The target is a formylmethanofuran dehydrogenase subunit E domain-containing protein from Sutterellaceae: MTNAEEIRVTENGGKTITVITLNDCETYHGLKRCGGLALCFRMMKYALDRLVPEGEVAQRKLITLKTAFPGPGITDSAELIGRCVTRNRFMALPSEDICAPECIFGKLYFEIGYGNKVMKLTAVDGIVSPDFLAAGRKFYTGTANEKETETWIDFKGRLYDAVLSSNIENLFKIEY

The starting binder is a nanobody: EVQLVESGGGLVQAGGSLRLSCVASGIKSEMPVMAWYRQPPGNERDWVATIISRYKFYADSVKGRFTVSRDNAKNTLYLQMNSLEPEDTATYYCWDYVLRIWGQGTLVTVSS

Predicted structure:
């Protein structure tokens, strides 16, 4: 259902339009069903739908992402959608003053910008469980056995499905 | 048990170069998000560089002079430091975002 969503961007005033889907982000990243990919794609879609003036295609150069959660899926999705990394429009935020849930690569807090406009997205408490975190840490440190790896893959898949099936407003506190 | 061990520090004259290493032991797979920090004498730790998967990020003060890299086969993070300045004098630490652990540090002293 939400996998059919598109993000449309332009680099030349609308003369050519690049269409980006979650599947494009997965192909670029090289892994399917990663929660970070789905999360970044859906947050970007949600934000751009509200920050880009009605009737306009998002100007790619105006898209920015700042986050306290600079995981590989988040970073690859932001790069594909907005060229945020290669064009210096991505920033990993220090997390000490940020009140947001902990996850594998930091705190789940995001600022999506479009020109002078910024949307702040703070994940709701409980978006991931302590068991999710423990499984992910075992996987990323290489200490997971085969069964524990299957457990992690299942956790990732369930988060991925939940992100795709939920309204962003149920996953995040939105401020803009 | 996972440990991070930095090495390669030492005394160098301004304009010189050093290559720091951070070896991760007890790791069976790639650590996708790692960083270098430094702590100048009597000061707080400052961010230097981060590697996220294939992307590299640098503090403004080191851009163009420092390069972060990783050898996944050796579980080693590197920091190539060129055109060193006395202000680069610090203990350098590596940091792993998943385990939230620091190494022991390696001292770099840049003389004028």

Residues are numbered sequentially along each chain, not by an antibody scheme. The binder's CDR2 loop meets a helical stretch of the target around Thr75 and Asp76, while CDR1 and CDR3 reach the target's Pro70, Phe105 and the region from Arg137 to Thr141. All structures and outcomes here are model predictions, with no experiment behind them. Replacements are always in the binder, and each mutant is built from and compared with the best design so far.

What do E30R in CDR1 and R100P in CDR3 do together?

Result: Predicted affinity is essentially unchanged, and neither is kept. Pro100 gives up Arg100's salt bridge to target Glu102 and hydrogen bond to the Cys103 backbone, but removes a positive charge near target Arg137. Arg30 gains packing against target Phe139 and Tyr140, plus a backbone hydrogen bond to the latter. Gains and losses may cancel.

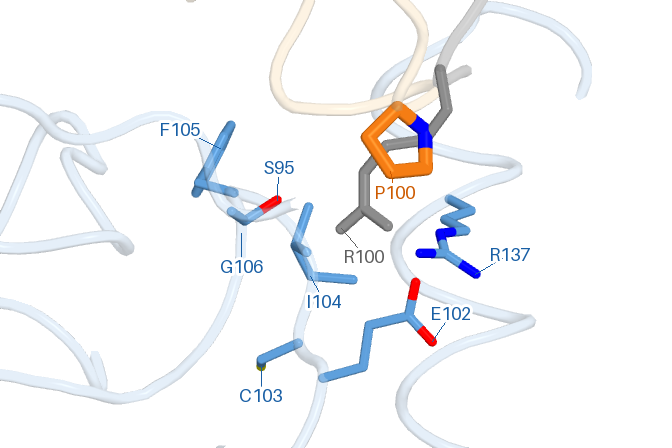
R100P near target Glu102, Cys103 and Arg137, with the old side chain gray, the new one orange and target residues blue. Here and below, any dashes link polar atoms that lie close in one sampled model; only those that persist from model to model count as bonds in the text.

How does the binder respond to R54K and F57Y in CDR2, with V98I in CDR3?

Result: It is a poorer predicted binder. Lys54 preserves the salt bridge to target Asp76, but Tyr57 loses target Val85 and Ile98 loses target Arg137. Even conservative replacements can disturb packing, though no single one can be blamed here.

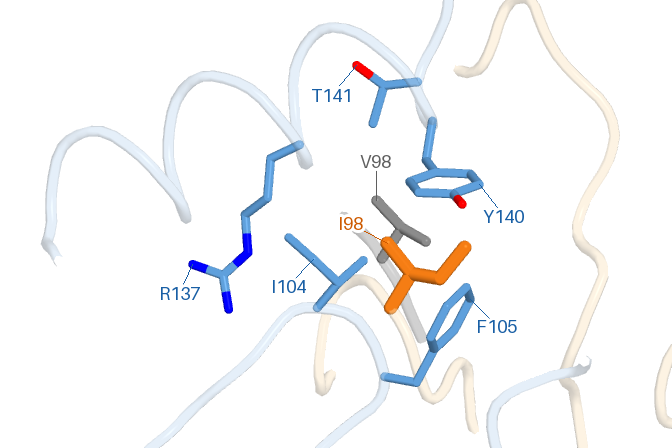
V98I beside target Phe105, Arg137 and Tyr140.

What happens with S29Y in CDR1, plus Y55F and F57R in CDR2?

Result: Predicted affinity falls steeply, and no reliable binding arrangement emerges. Phe55 lacks the hydroxyl with which Tyr55 hydrogen-bonds to target Tyr28 and Asp76. Arg57 brings charge to a position that faces hydrophobic target Val85 and Phe90, and Tyr29 replaces a serine bonded to the target backbone. Any of these could contribute.

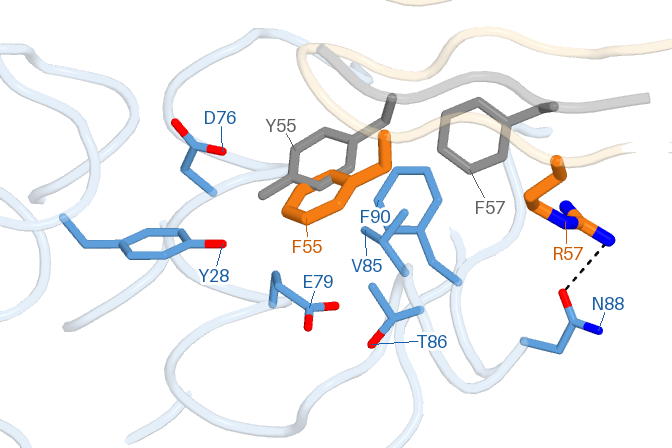
Y55F and F57R with target Tyr28, Asp76, Val85 and Phe90.

What about V98E and L99Y, neighbours in CDR3?

Result: This is a much poorer predicted binder, which the model cannot place with confidence. Val98 normally rests against target Phe105, Arg137 and Tyr140, and Leu99 against Thr141. Burying a carboxylate among aromatic rings may be costly despite the nearby arginine, but the tyrosine could also be responsible.

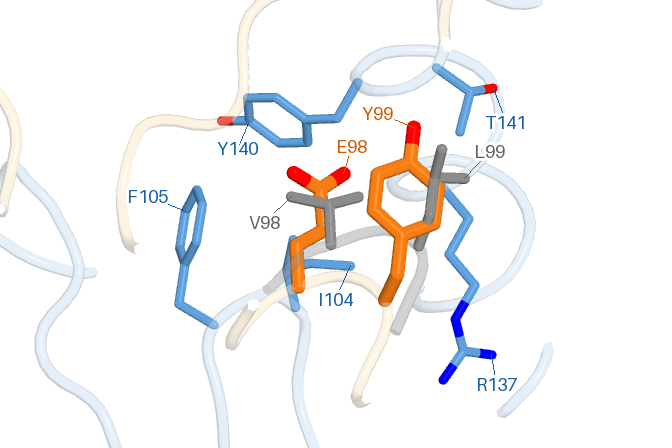
V98E and L99Y near target Phe105, Arg137, Tyr140 and Thr141.

How does R100L fare alone?

Result: Predicted affinity falls. Leu100 lies against target Glu102 but cannot reproduce the salt bridge, and the hydrogen bond to target Cys103 disappears. These losses probably outweigh relief of the repulsion from target Arg137. The earlier proline mutant loses the same bonds without a net cost, perhaps helped by E30R or proline's rigidity.

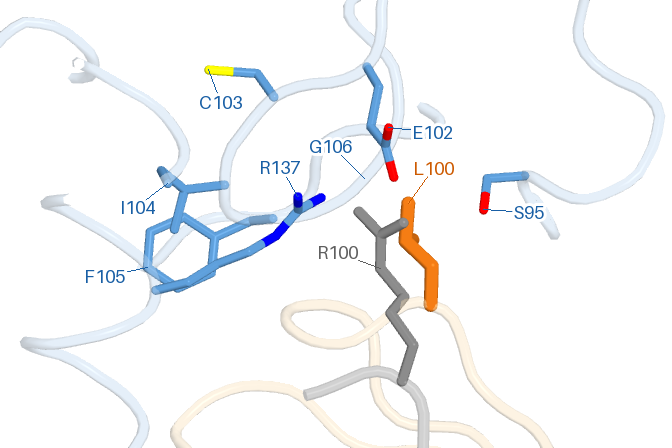
R100L beside target Glu102, Cys103 and Arg137.

What follows from S29V and M31K in CDR1?

Result: The mutant is a far poorer predicted binder, with no dependable model of the complex. Valine cannot copy Ser29's hydrogen bonds to the backbone of target Tyr140 and Gly142, while lysine adds charge where Met31 only grazes Tyr140. Their effects cannot be separated.

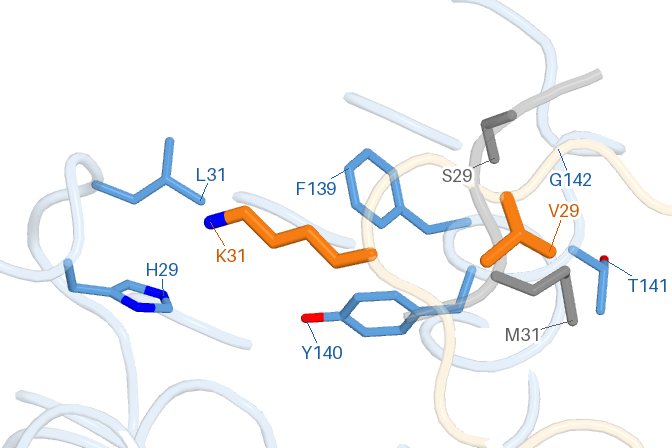
S29V and M31K near target Tyr140, Thr141 and Gly142.

What is the effect of I52K and Y55A in CDR2?

Result: Predicted affinity drops sharply, and the binder's placement becomes uncertain. Lysine puts a long, charged chain where Ile52 fits against target Pro70 and Thr75. Alanine removes both the ring and the hydroxyl of Tyr55. Either could destabilize this part of the interface.

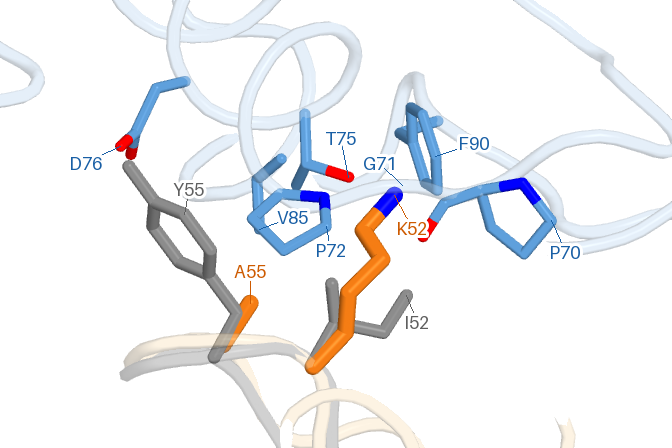
I52K and Y55A, overlaid on the earlier design's pose, with target Pro70, Thr75, Asp76 and Val85.

And Y55T by itself?

Result: Again there is a large fall in predicted affinity and no trustworthy pose. Threonine retains a hydroxyl, but is probably too short to reach target Tyr28 and Asp76 or to cover Thr75, Glu79 and Val85 as tyrosine does. This single replacement shows how much depends on position 55.

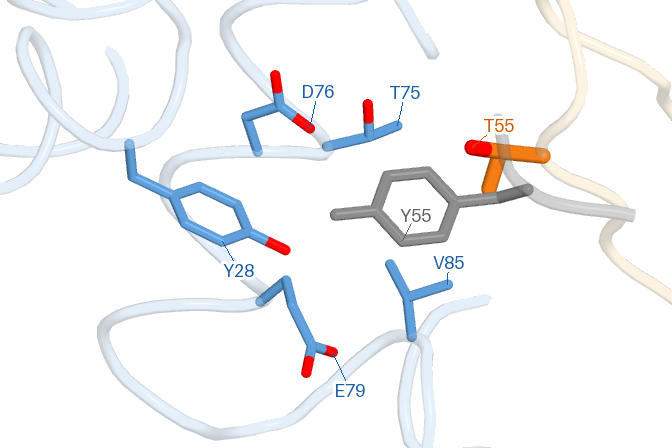
Y55T with target Tyr28, Thr75, Asp76, Glu79 and Val85.

What comes of pairing S29F in CDR1 with I52N in CDR2?

Result: Predicted affinity rises, and both replacements are carried forward. Asn52 exchanges isoleucine's packing for a hydrogen bond to target Thr75, a sensible match for a polar neighbour. Phe29 trades serine's hydrogen bonds for packing against target Thr141, so those bonds appear dispensable. Binder Arg45 also gains a salt bridge to target Glu96. Credit belongs to the pair.

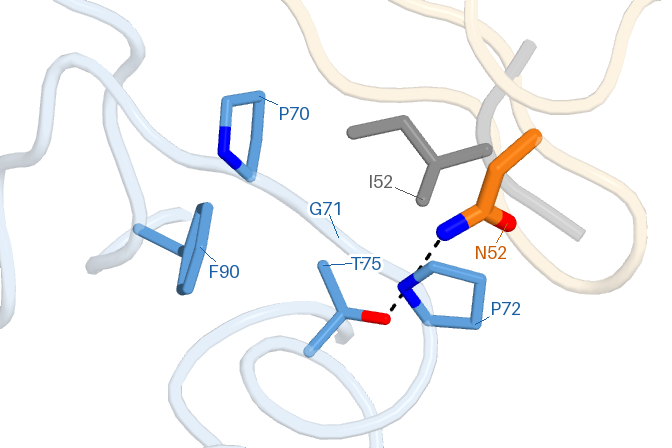
I52N near target Pro70, Pro72 and Thr75.

How do F57M in CDR2 and Y97F in CDR3 compare?

Result: They make a poorer predicted binder. Met57 still meets target Thr75, Val85 and Phe90, and Phe97 still meets Pro70 and Phe105. The contacts do not explain the decline, though one position loses a rigid ring and the other a hydroxyl.

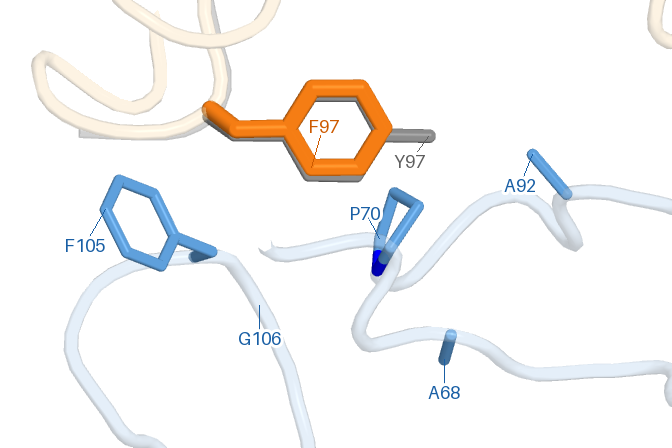
Y97F beside target Ala68, Pro70 and Phe105.

What does V98F do in CDR3?

Result: The mutant is a better predicted binder and becomes the best design so far. Valine touches target Phe105 and Tyr140, whereas phenylalanine spans Ile104, Arg137, Tyr140 and Thr141, leaving Phe105. A broad, flat ring seems to fill this surface better than a short, branched chain. Binder Asn52 also gains a hydrogen bond to the target Pro70 backbone, while binder Arg45 loses its salt bridge.

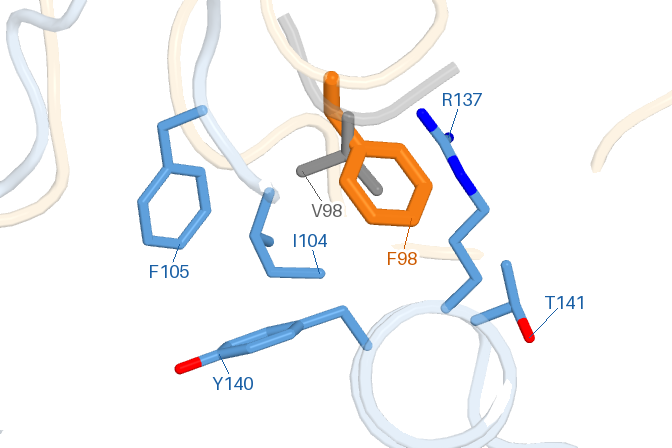
V98F among target Ile104, Phe105, Arg137, Tyr140 and Thr141.

What happens when CDR2 takes Y55W, Y58M and A59P?

Result: Predicted affinity rises, and all three are retained. Trp55 loses the hydrogen bond to target Tyr28 but keeps the one to Asp76 and extends its packing to Thr86. Like tyrosine, it combines an aromatic surface with a hydrogen-bond donor. The Met58 backbone now bonds to target Asn88, as does binder Lys63, while Pro59, like the alanine before it, only brushes that residue. No replacement is isolated as the cause.

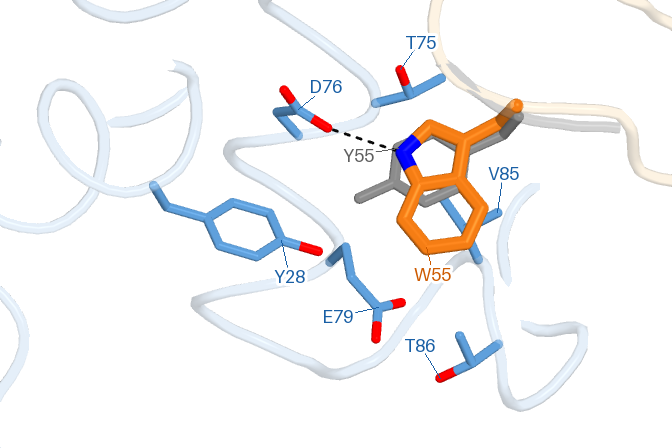
Y55W with target Tyr28, Thr75, Asp76, Glu79, Val85 and Thr86.

How do M58I and P59A in CDR2 work with Y97L in CDR3?

Result: Predicted affinity falls a long way. By now Tyr97 nestles among target Ala68, Pro70, Leu93, Pro94 and Gly106, hydrogen-bonding to the backbones of Leu93 and Gly106. Leucine keeps only the Pro70 contact. That loss is a plausible cause, but positions 58 and 59 also let go of target Asn88.

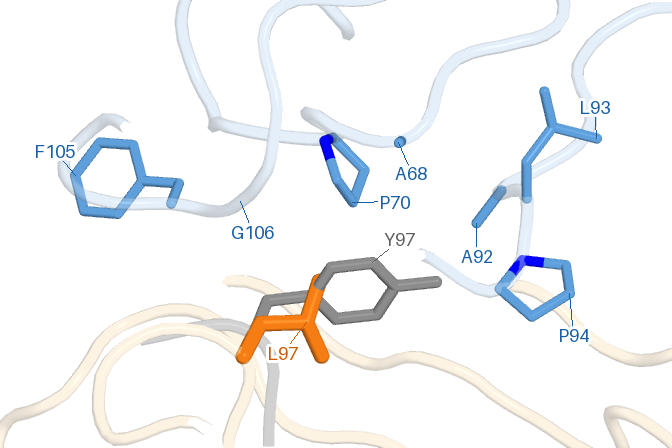
Y97L near target Ala68, Pro70, Leu93, Pro94 and Gly106.

What do P32T in CDR1 and L99F in CDR3 change?

Result: Predicted affinity holds about level, and the pair is not adopted. Thr32 loses proline's contact with target Phe105. Phe99, like leucine, only skims target Arg137, adding a faint touch on Thr141. Position 99 seems too peripheral here for a larger ring to add much.

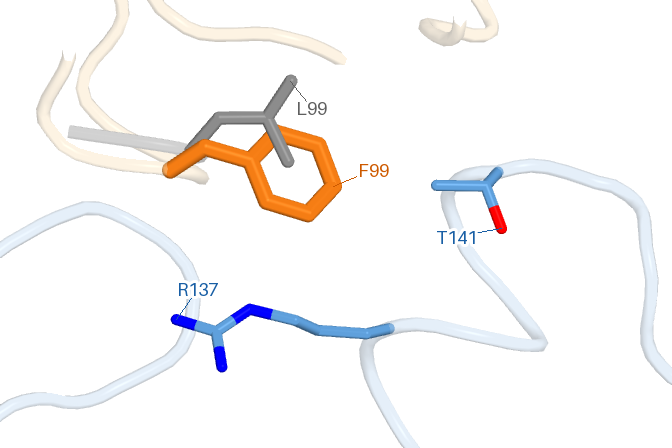
L99F near target Arg137 and Thr141.

What is the outcome of P32F and V33A in CDR1?

Result: This mutant is a poorer predicted binder. Phe32 meets target Tyr140 instead of Phe105, and Ala33 scarcely reaches target Pro70 and Phe105, which valine covers. Together they probably leave this hydrophobic patch underfilled.

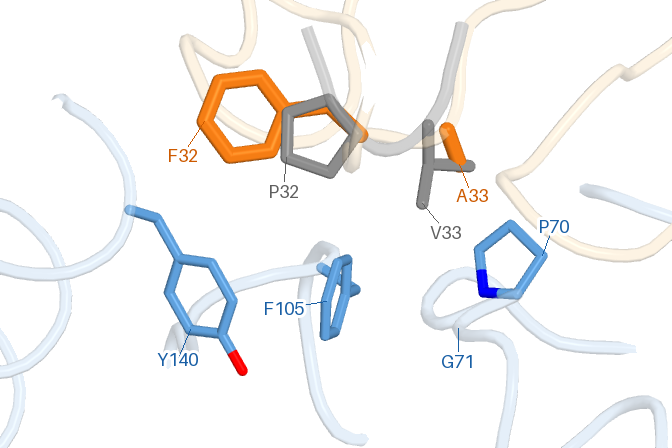
V33A and P32F with target Pro70, Phe105 and Tyr140.

The best design overall carries S29F, I52N, Y55W, Y58M, A59P and V98F. It is a far better predicted binder than the start, with a confidently modelled interface.

Its sequence is: EVQLVESGGGLVQAGGSLRLSCVASGIKFEMPVMAWYRQPPGNERDWVATINSRWKFMPDSVKGRFTVSRDNAKNTLYLQMNSLEPEDTATYYCWDYFLRIWGQGTLVTVSS

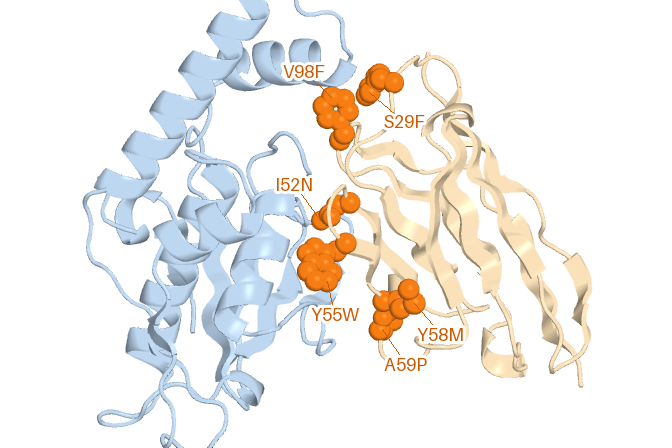
The whole final complex, with the target pale blue, the binder pale orange and side chains that differ from the start as orange spheres.

For this target, the predictions favor aromatic packing supported by well-placed polar bonds. Binder position 55 calls for a large ring that can donate a hydrogen bond to target Asp76, and position 98 for phenylalanine against target Ile104, Arg137 and Tyr140. On evidence from combined replacements, the predictions also favor Tyr97 beside target Pro70 and Leu93, Phe57 over target Val85 and Phe90, Val33 against target Pro70 and Phe105, and Phe29 at target Thr141. Polar support comes from binder Asn52 bonding to target Thr75, the Met58 backbone bonding to target Asn88, and binder Arg54 and Arg100 pairing with target Asp76 and Glu102, respectively.

The clearest things to avoid are a small side chain at binder position 55 and leucine at 100. Charge at 52, 57 or 98, and smaller side chains at 33 or 97, also look unfavorable, though each appears only alongside other replacements.